# Substitutions in a minibinder against a 2'-5' RNA ligase

The binder covered a surface of the Bacillota 2'-5' RNA ligase made up of an exposed strand edge, the loops around it and the face of a neighbouring helix. All structures and binding effects described here were predicted, not measured.

Target sequence: MAEKMLYVLAQFDHESQAKFRELQSALVKSGIIGKQTPDIPYHLTLGSFDLNQETELKKRLQMVCEGASSFEVTLSHIGLFGLNVLFLAPNVTHELLDLQSHFAHGSRDAFEWTAHATLLLDESNKIQKALPIVAENFKPFRARIDCVSLYEFWPVRHISDYKLKL

Starting minibinder, 71 residues: MSERERSLLRQLSGNAKIVETKTSSDVSEVVERKIELAEKYPDNLDGDYRFISFISFDGDELKLIAALQKR

Co-folded model of the target and the binder:
Amino acid sequence: MAEKMLYVLAQFDHESQAKFRELQSALVKSGIIGKQTPDIPYHLTLGSFDLNQETELKKRLQMVCEGASSFEVTLSHIGLFGLNVLFLAPNVTHELLDLQSHFAHGSRDAFEWTAHATLLLDESNKIQKALPIVAENFKPFRARIDCVSLYEFWPVRHISDYKLKL
Amino acid sequence: MSERERSLLRQLSGNAKIVETKTSSDVSEVVERKIELAEKYPDNLDGDYRFISFISFDGDELKLIAALQKR
Repeated sequence: MAEKMLYVLAQFDHESQAKFRELQSALVKSGIIGKQTPDIPYHLTLGSFDLNQETELKKRLQMVCEGASSFEVTLSHIGLFGLNVLFLAPNVTHELLDLQSHFAHGSRDAFEWTAHATLLLDESNKIQKALPIVAENFKPFRARIDCVSLYEFWPVRHISDYKLKL
Repeated sequence: MSERERSLLRQLSGNAKIVETKTSSDVSEVVERKIELAEKYPDNLDGDYRFISFISFDGDELKLIAALQKR
């Protein structure tokens, strides 16, 4: 089992979630379900942190989100980490980079941050089957980030949500 | 270079090494090449690198971008 950590997630609004689910449904219709966390909204992970940082992160999130407005990104890229994580990636914007910068300090990411919204986490044979399905059904789409949330994995614990300003 | 490609390259920080780019209008060609490259660069290279690849969409044009992202 992976080590338990805290995750700061930029969440897409309800309308945007539906666009992700529509694409995901093409995979489900083909019998591809995946091992990704099933009950978390689609998101961009901003950072991951040790459990002892929970109180400080709640304060940081409140402060950051009080000063930030919701913003749009365009999902324009189908990405892979190796052959195990299939994701959509946005065209990064000033707003996304600025938001993420508040969660780079103290983050335990092994690699430099790459903006990604996971669609499928699975073994390589499933990813190889999924990639052409996603590629044939994907068109770039606009999505809005309107919330930042704090979660703990594994197991999943939703801790709090912080809405961005309009 | 398109704005979408430029945006994607800005995401790949200075510690990533591009190993291939490819432009095509054929989805199958780009998907097959993406899989071939991912098999060539497995993550088990002692964790020094993560293989990352993208298919970037700009109208009917598809751009494969594949890179090794250093730990």

Each design was compared with its parent sequence, the best one up to that point. Target residues are labelled as such; all others belong to the binder.

## Tyr49Phe + Ile55Gly + Arg71His

In the binder's second strand, Tyr49 grazed target Phe111 and Ile55 paired with the backbone of target Ile78. The terminal Arg71 rested on target Ala110 and Phe111. Introducing these substitutions was predicted to lower binding sharply, and they were dropped.

The new residues kept those contacts, but Ser56 lost its hydrogen bond to target His77 and Val27 left target Glu136. Flexible glycine may have destabilized the strand, although its effect was not isolated.

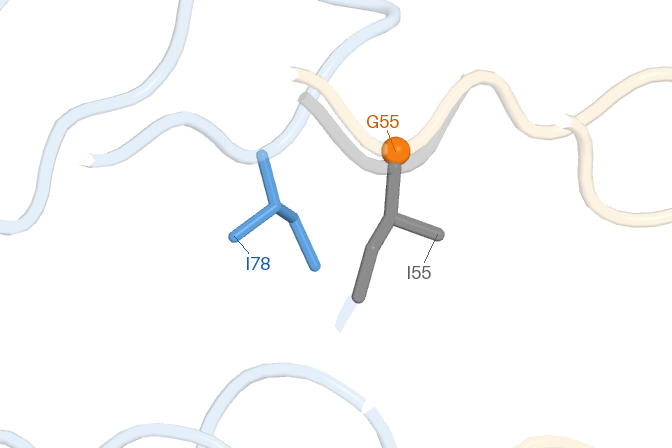
Ile55Gly beside target Ile78, with the old side chain gray, the new residue orange and the target blue. Only one of the repeated predictions is pictured each time, with dashes for its possible hydrogen bonds; the discussion ignores those that don't recur across predictions.

## Ser53Ala

Ser53, in the second strand, paired with the backbone of target Leu80. No effect on affinity was expected from Ser53Ala, and the parent sequence stayed.

Alanine preserved the pairing, which needs no side-chain hydroxyl.

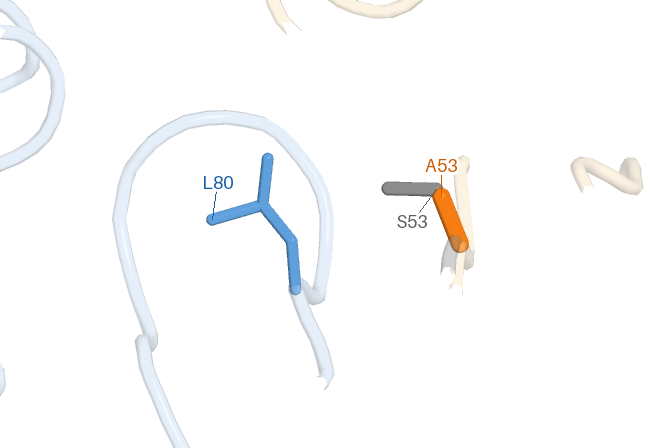
Ser53Ala beside target Leu80.

## Lys70Arg

Lys70, in the third strand, only brushed target Phe111. With Lys70Arg, predicted affinity stayed about where it was, and lysine was retained.

Arginine skimmed target Phe111 and Glu112, probably too peripheral a contact to matter.

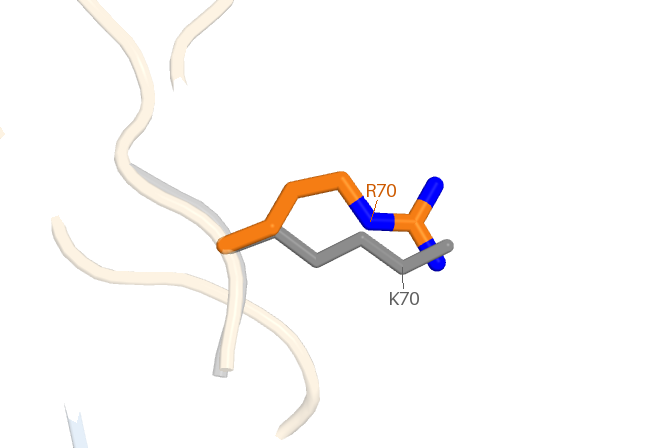
Lys70Arg, with no target residue near enough to show.

## Ile55Tyr

Ile55 met target Ile78 through a backbone hydrogen bond. With tyrosine here, the binder was modelled to bind far more loosely, so isoleucine stayed.

The ring settled against target Ile78 and Ala135, but Phe57 lost its pairing with target Ser76, while Val27 and Ile35 left target Glu136 and Leu131, respectively. Its bulk probably wedged the surroundings apart: a new contact can cost more than it adds.

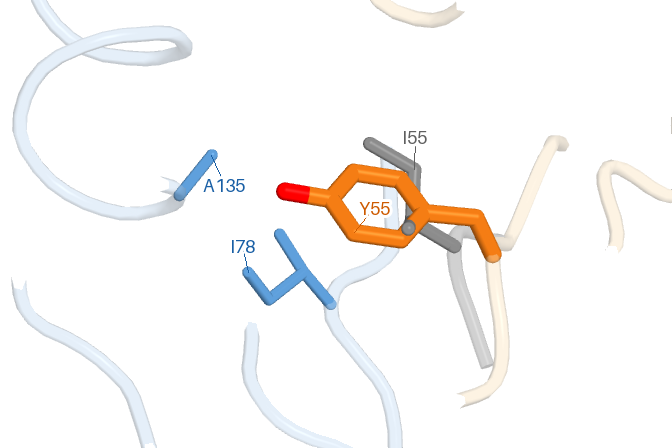
Ile55Tyr with target Ile78 and Ala135.

## Ser28Arg + Asp43Arg

On the second helix, Ser28 lightly touched target Glu136, as Asp43 did target Gly82. Introduced into the parent sequence, the arginines produced no net change in computed binding and were not kept.

Neither held a lasting target contact, suggesting that the added positive charge found no partner.

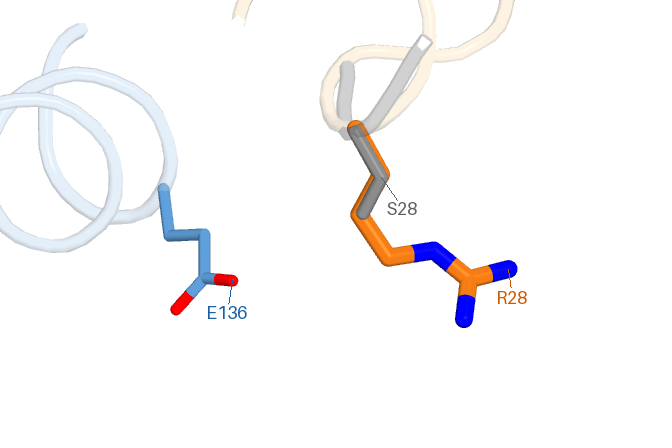
Ser28Arg near target Glu136.

## Arg50Trp + Lys70Gln

Arg50, in the second strand, lay against target Phe81 and Phe111, and Lys70 grazed the latter. Introducing this pair was predicted to lower binding greatly, and it was discarded.

Tryptophan reached both rings and Gln70 disengaged. Gln69 lost its hydrogen bonds to target Glu112 and Thr114, and Arg71 left target Ala110. The rigid indole may have crowded this corner, though Gln70 could also have contributed.

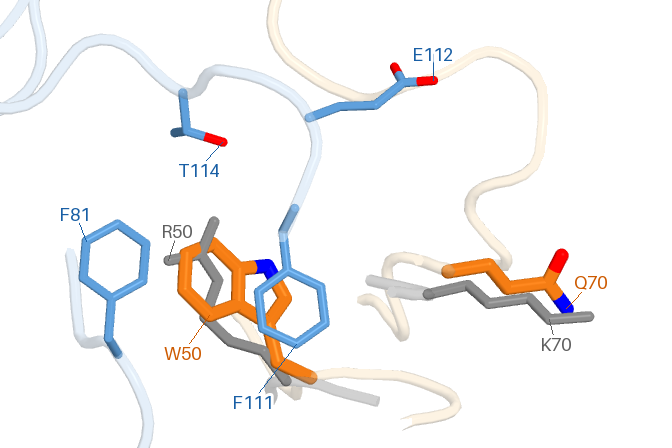
Arg50Trp + Lys70Gln with target Phe81, Phe111, Glu112 and Thr114.

## Leu8Phe

Leu8, on the first helix, leaned on target His77. The expected effect of Leu8Phe on affinity was negligible, and leucine remained.

Phenylalanine made no stable contact, and Gln11 lost its hydrogen bond to target Ala115. The contacts did not explain why these losses were tolerated.

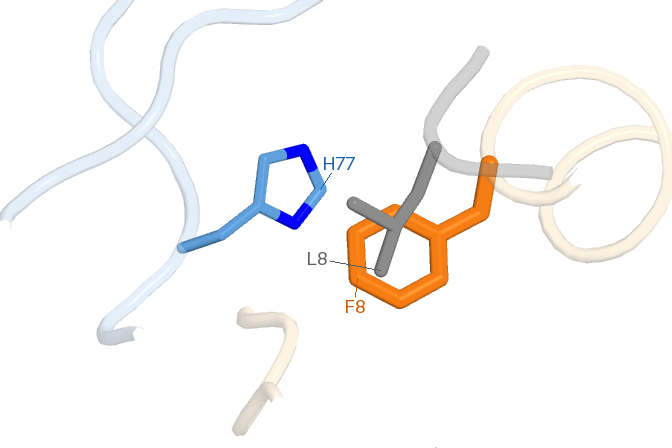
Leu8Phe near target His77.

## Gln11Arg + Pro42Thr

Gln11, on the first helix, touched target Val92 and hydrogen-bonded to the backbone of target Ala115. Pro42, on the second helix, had no persistent contact. With both substitutions, predicted affinity rose, and this design became the parent sequence.

Arg11 only grazed target Val92, and Thr42 brushed target Gly82 and Leu83, so the contacts did not account for the gain. Removing proline, which lacks a backbone hydrogen-bond donor, may have eased the helix.

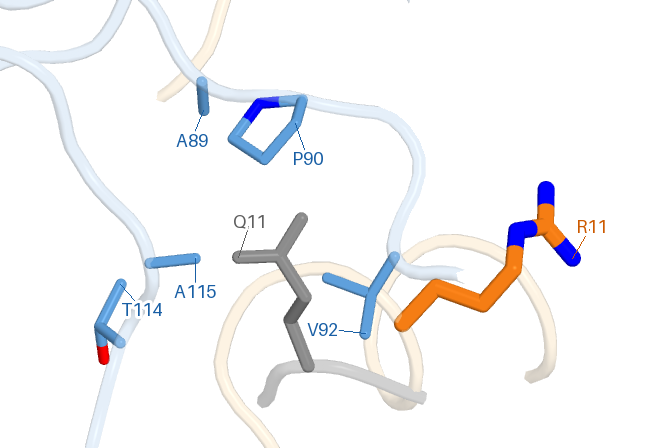
Gln11Arg with target Ala89, Pro90, Val92, Thr114 and Ala115.

## Leu12Thr + Arg50Glu + Phe51Tyr

Leu12, on the first helix, contacted target His77. Arg50 lay on target Phe81 and Phe111, and Phe51 paired with and covered target Gly82. The substituted binder was predicted to bind more loosely and was set aside.

Glu50 and Tyr51 kept their predecessors' contacts, whereas Thr12 left target His77 and only skimmed target Glu112 and Thr114. Lost hydrophobic cover, or a new negative charge near target Glu112, could have been responsible.

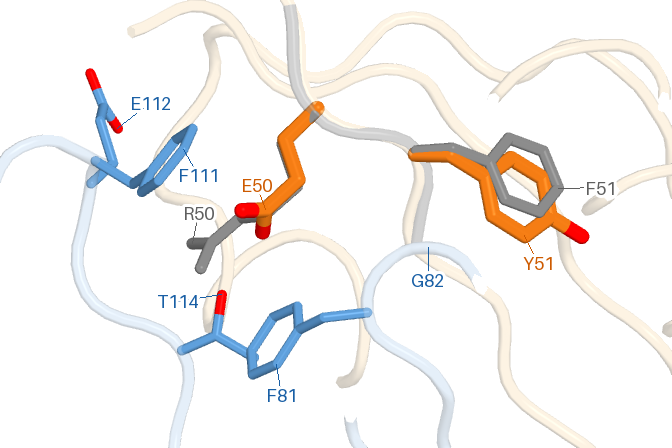
Arg50Glu + Phe51Tyr with target Phe81, Gly82, Phe111, Glu112 and Thr114.

## Arg11Leu + Lys34Met + Asp58Ala

Arg11 grazed target Val92. Lys34, on the second helix, hydrogen-bonded to the backbone of target Ile78 and lay along target Leu80 and Leu131, while Asp58 in the second strand had no regular partner. Introduced into the parent sequence, these substitutions produced a gain in predicted binding and were all carried forward.

Leu11 nestled among target His77, Ala89, Val92 and Ala115, its backbone bonding to target Thr114. Met34 fitted against target Gly79, Leu80 and Leu131, and Ala58 stayed free. Burying uncharged side chains in these largely nonpolar patches probably helped, but no substitution was tested alone.

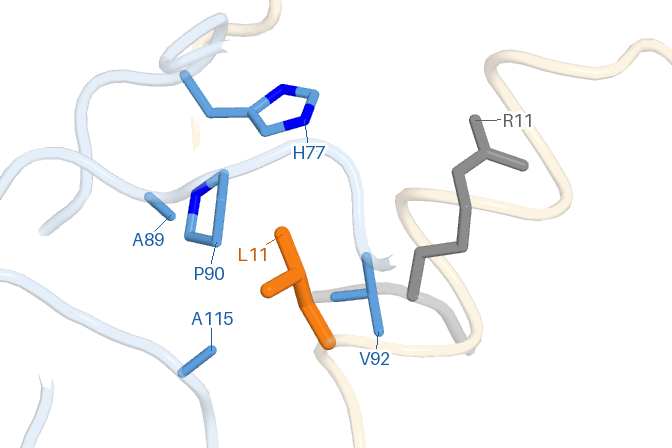
Arg11Leu, with the old binder overlaid on the new pose, among target His77, Ala89, Pro90, Val92 and Ala115.

## Phe51Val + Phe57Val

Phe51 and Phe57 paired with the backbones of target Gly82 and Ser76, respectively, and Phe57 also covered target Ile78, Phe138 and Pro140. Introducing the valines was predicted to leave binding intact, and the parent sequence stood.

Both pairings survived. Val51 sat against target Gly82, while Val57 gave up only target Ile78. Valine's preference for strands may have offset its smaller size.

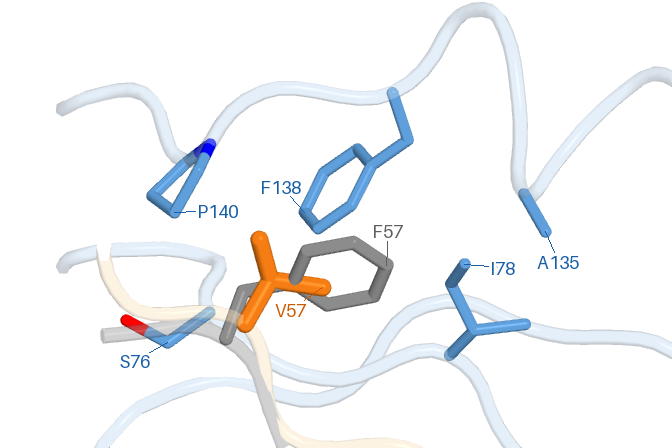
Phe57Val with target Ser76, Ile78, Ala135, Phe138 and Pro140.

## Ser53Ala + Gln69Arg

Ser53 paired with target Leu80, and Gln69, in the third strand, now rested on target Phe111. No appreciable effect on affinity was expected, and neither substitution was adopted.

Ala53 kept its pairing, and Arg69 hydrogen-bonded to target Thr114 and the backbone of target Glu112. Glutamine had made those bonds in the starting design, so either long polar side chain seemed suitable.

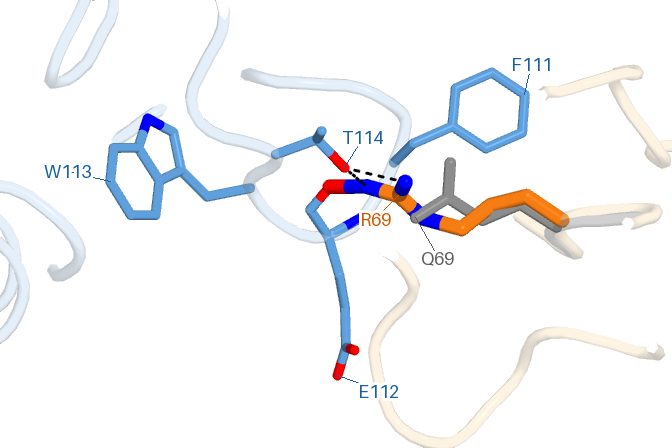
Gln69Arg with target Phe111, Glu112, Trp113 and Thr114.

## Val27Leu + Ile35Leu + Glu39Ile

Along the second helix, Val27 met target Ala135 and Glu136, and Ile35 met target Gln128 and Leu131. Glu39 touched target Leu83 and hydrogen-bonded to target Gln128. With all three replaced, modelled affinity held steady, and the parent sequence was kept.

Each position retained its partners, with Ile39 trading the hydrogen bond for packing. This face appeared tolerant of different aliphatic shapes.

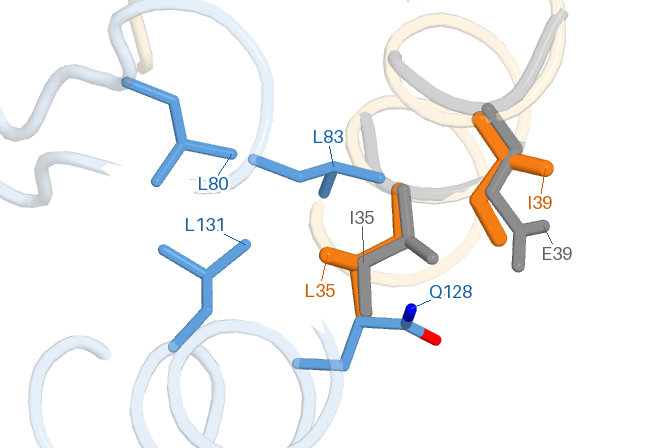
Ile35Leu + Glu39Ile with target Leu80, Leu83, Gln128 and Leu131.

## Glu32Lys + Ile35Leu

Glu32, on the second helix, had no consistent target contact, while Ile35 lay against target Gln128 and Leu131. This design was predicted to bind much like the parent sequence and did not replace it.

Leu35 kept the same partners and Lys32 found none, which probably made the charge reversal harmless.

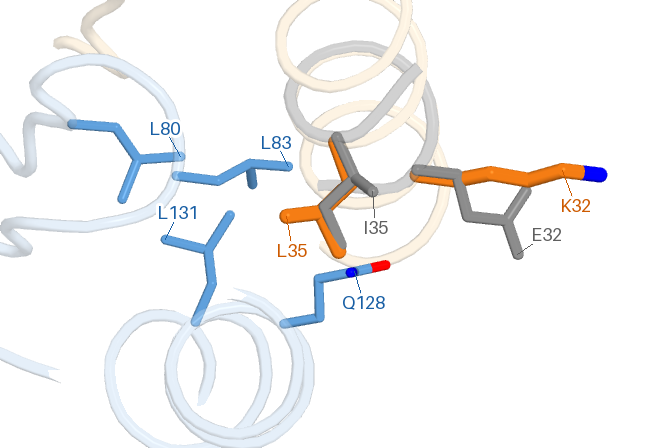
Glu32Lys + Ile35Leu with target Leu80, Leu83, Gln128 and Leu131.

## Glu39Gln

Glu39 touched target Leu83 and hydrogen-bonded to target Gln128. Placed in the parent sequence, Glu39Gln produced no net change in computed binding and was left out.

Glutamine reproduced both interactions, suggesting that the charge was dispensable.

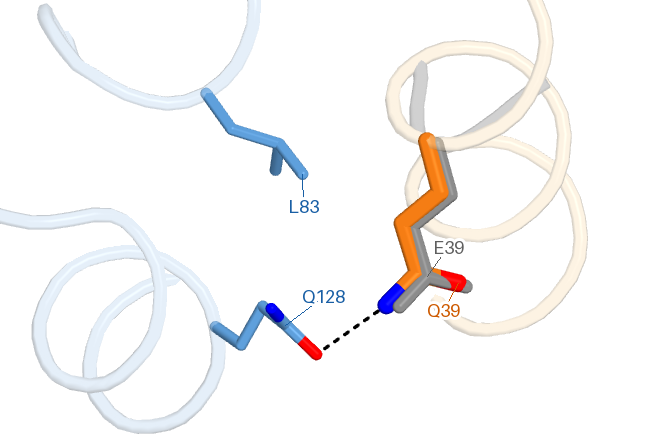
Glu39Gln with target Leu83 and Gln128.

## Ser7Tyr + Arg71Phe

Ser7, on the first helix, hydrogen-bonded to target Asn91 and the backbone of target Val92. Arg71 rested on target Ala110 and Phe111. Introducing the aromatic pair was expected to leave binding much as it was, and the parent sequence remained.

Tyr7 lay against target Asn91 and Val92 without hydrogen bonds, and Phe71 kept arginine's partners. Packing may have compensated for the lost polar contacts.

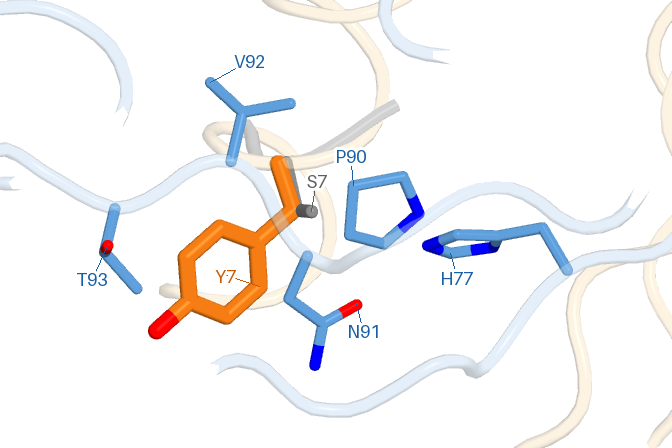
Ser7Tyr with target His77, Pro90, Asn91, Val92 and Thr93.

## Ser7Asn + Ile35Leu

Ser7 bonded to target Asn91 and Val92, and Ile35 contacted target Gln128 and Leu131. The predicted effect on affinity was neutral, and the pair was not retained.

Asn7 touched both of serine's partners and kept the bond to the backbone of target Val92, while Leu35 stood in for isoleucine. Both exchanges seemed conservative.

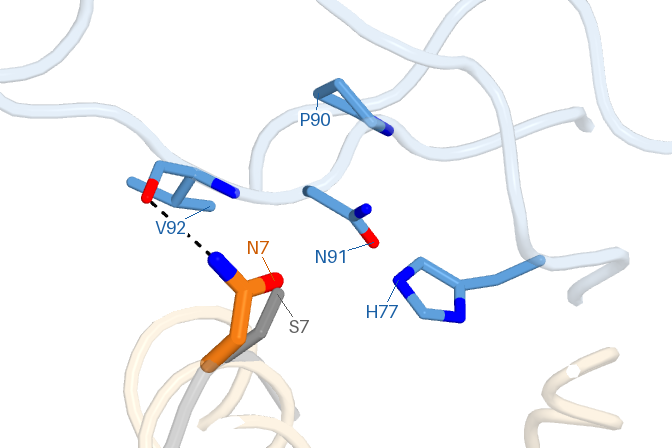
Ser7Asn with target His77, Pro90, Asn91 and Val92.

## Ser13Gly

Ser13, in the loop after the first helix, sat against target Glu112. With Ser13Gly, predicted affinity rose, and this design became the parent sequence.

Gly13 scarcely touched target Glu112, but the backbone of Gly14 now hydrogen-bonded to it. Leu11 gained packing against target Thr114, although Ser7 lost its bond to target Asn91. Glycine's backbone freedom probably let the loop fit the target better.

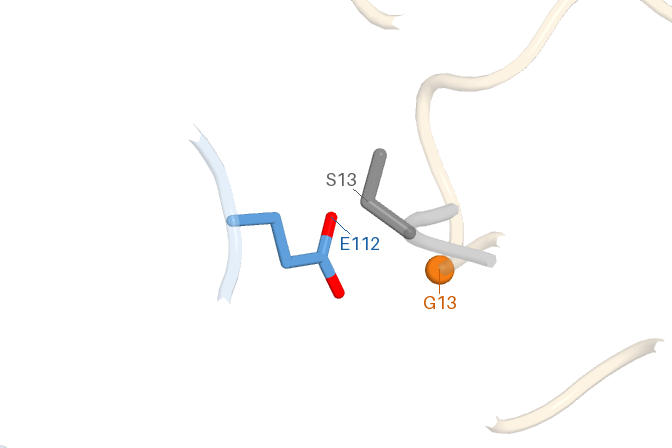
Ser13Gly beside target Glu112.

## Ser53Ala alongside Gly13

Ser53 still paired with target Leu80. With alanine here, the binder was modelled to bind about as tightly as the parent sequence, and serine stayed.

As in the earlier single substitution, the pairing held, Phe54 gained contact with target His77 and Ile52 lost contact with target Phe87, perhaps an even trade.

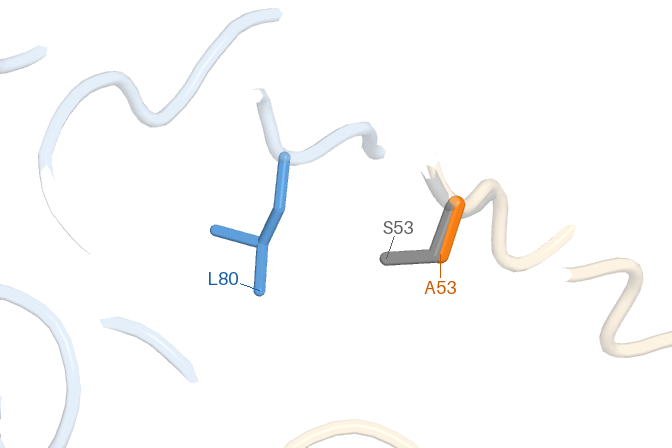
Ser53Ala beside target Leu80.

## Gln11Leu + Ser13Gly + Lys34Met + Pro42Thr + Asp58Ala

The best design overall carried these substitutions and was predicted to bind far better than the starting one, with a confidently modelled interface.

Final sequence: MSERERSLLRLLGGNAKIVETKTSSDVSEVVERMIELAEKYTDNLDGDYRFISFISFAGDELKLIAALQKR

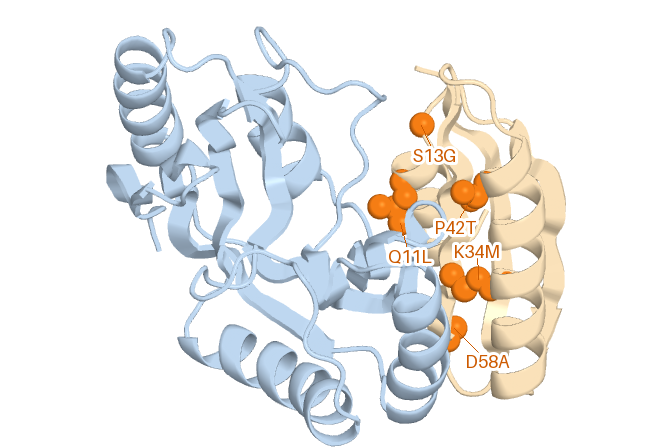
The final complex, with the target pale blue, the binder pale orange and the side chains that differ from the start as orange spheres.

## What this target wanted from a binder

The predictions favored a binder strand paired with the target's exposed edge, joining positions 51, 53, 55 and 57 to target Gly82, Leu80, Ile78 and Ser76. Position 53 accepted serine or alanine, and 51 and 57 accepted phenylalanine or valine. Isoleucine fared best at 55: predicted binding fell sharply with tyrosine and in the design containing glycine. Hydrophobic Ile52 and Phe54 covered the target's sheet but were never varied.

Beside the strand, the favored designs had nonpolar leucine at 11 and methionine at 34, threonine instead of proline at 42, and a flexible glycine at 13, the only gain traced to a single substitution. Aliphatic residues at 27, 31 and 35 covered the target's helix, while 7, 39, 69 and 71 tolerated alternatives without predicted benefit.

The predictions also favored keeping Arg50 against target Phe81 and Phe111, and Leu12 against target His77. Tryptophan or glutamate at 50 and threonine at 12 looked best avoided, although each was tried only alongside other substitutions.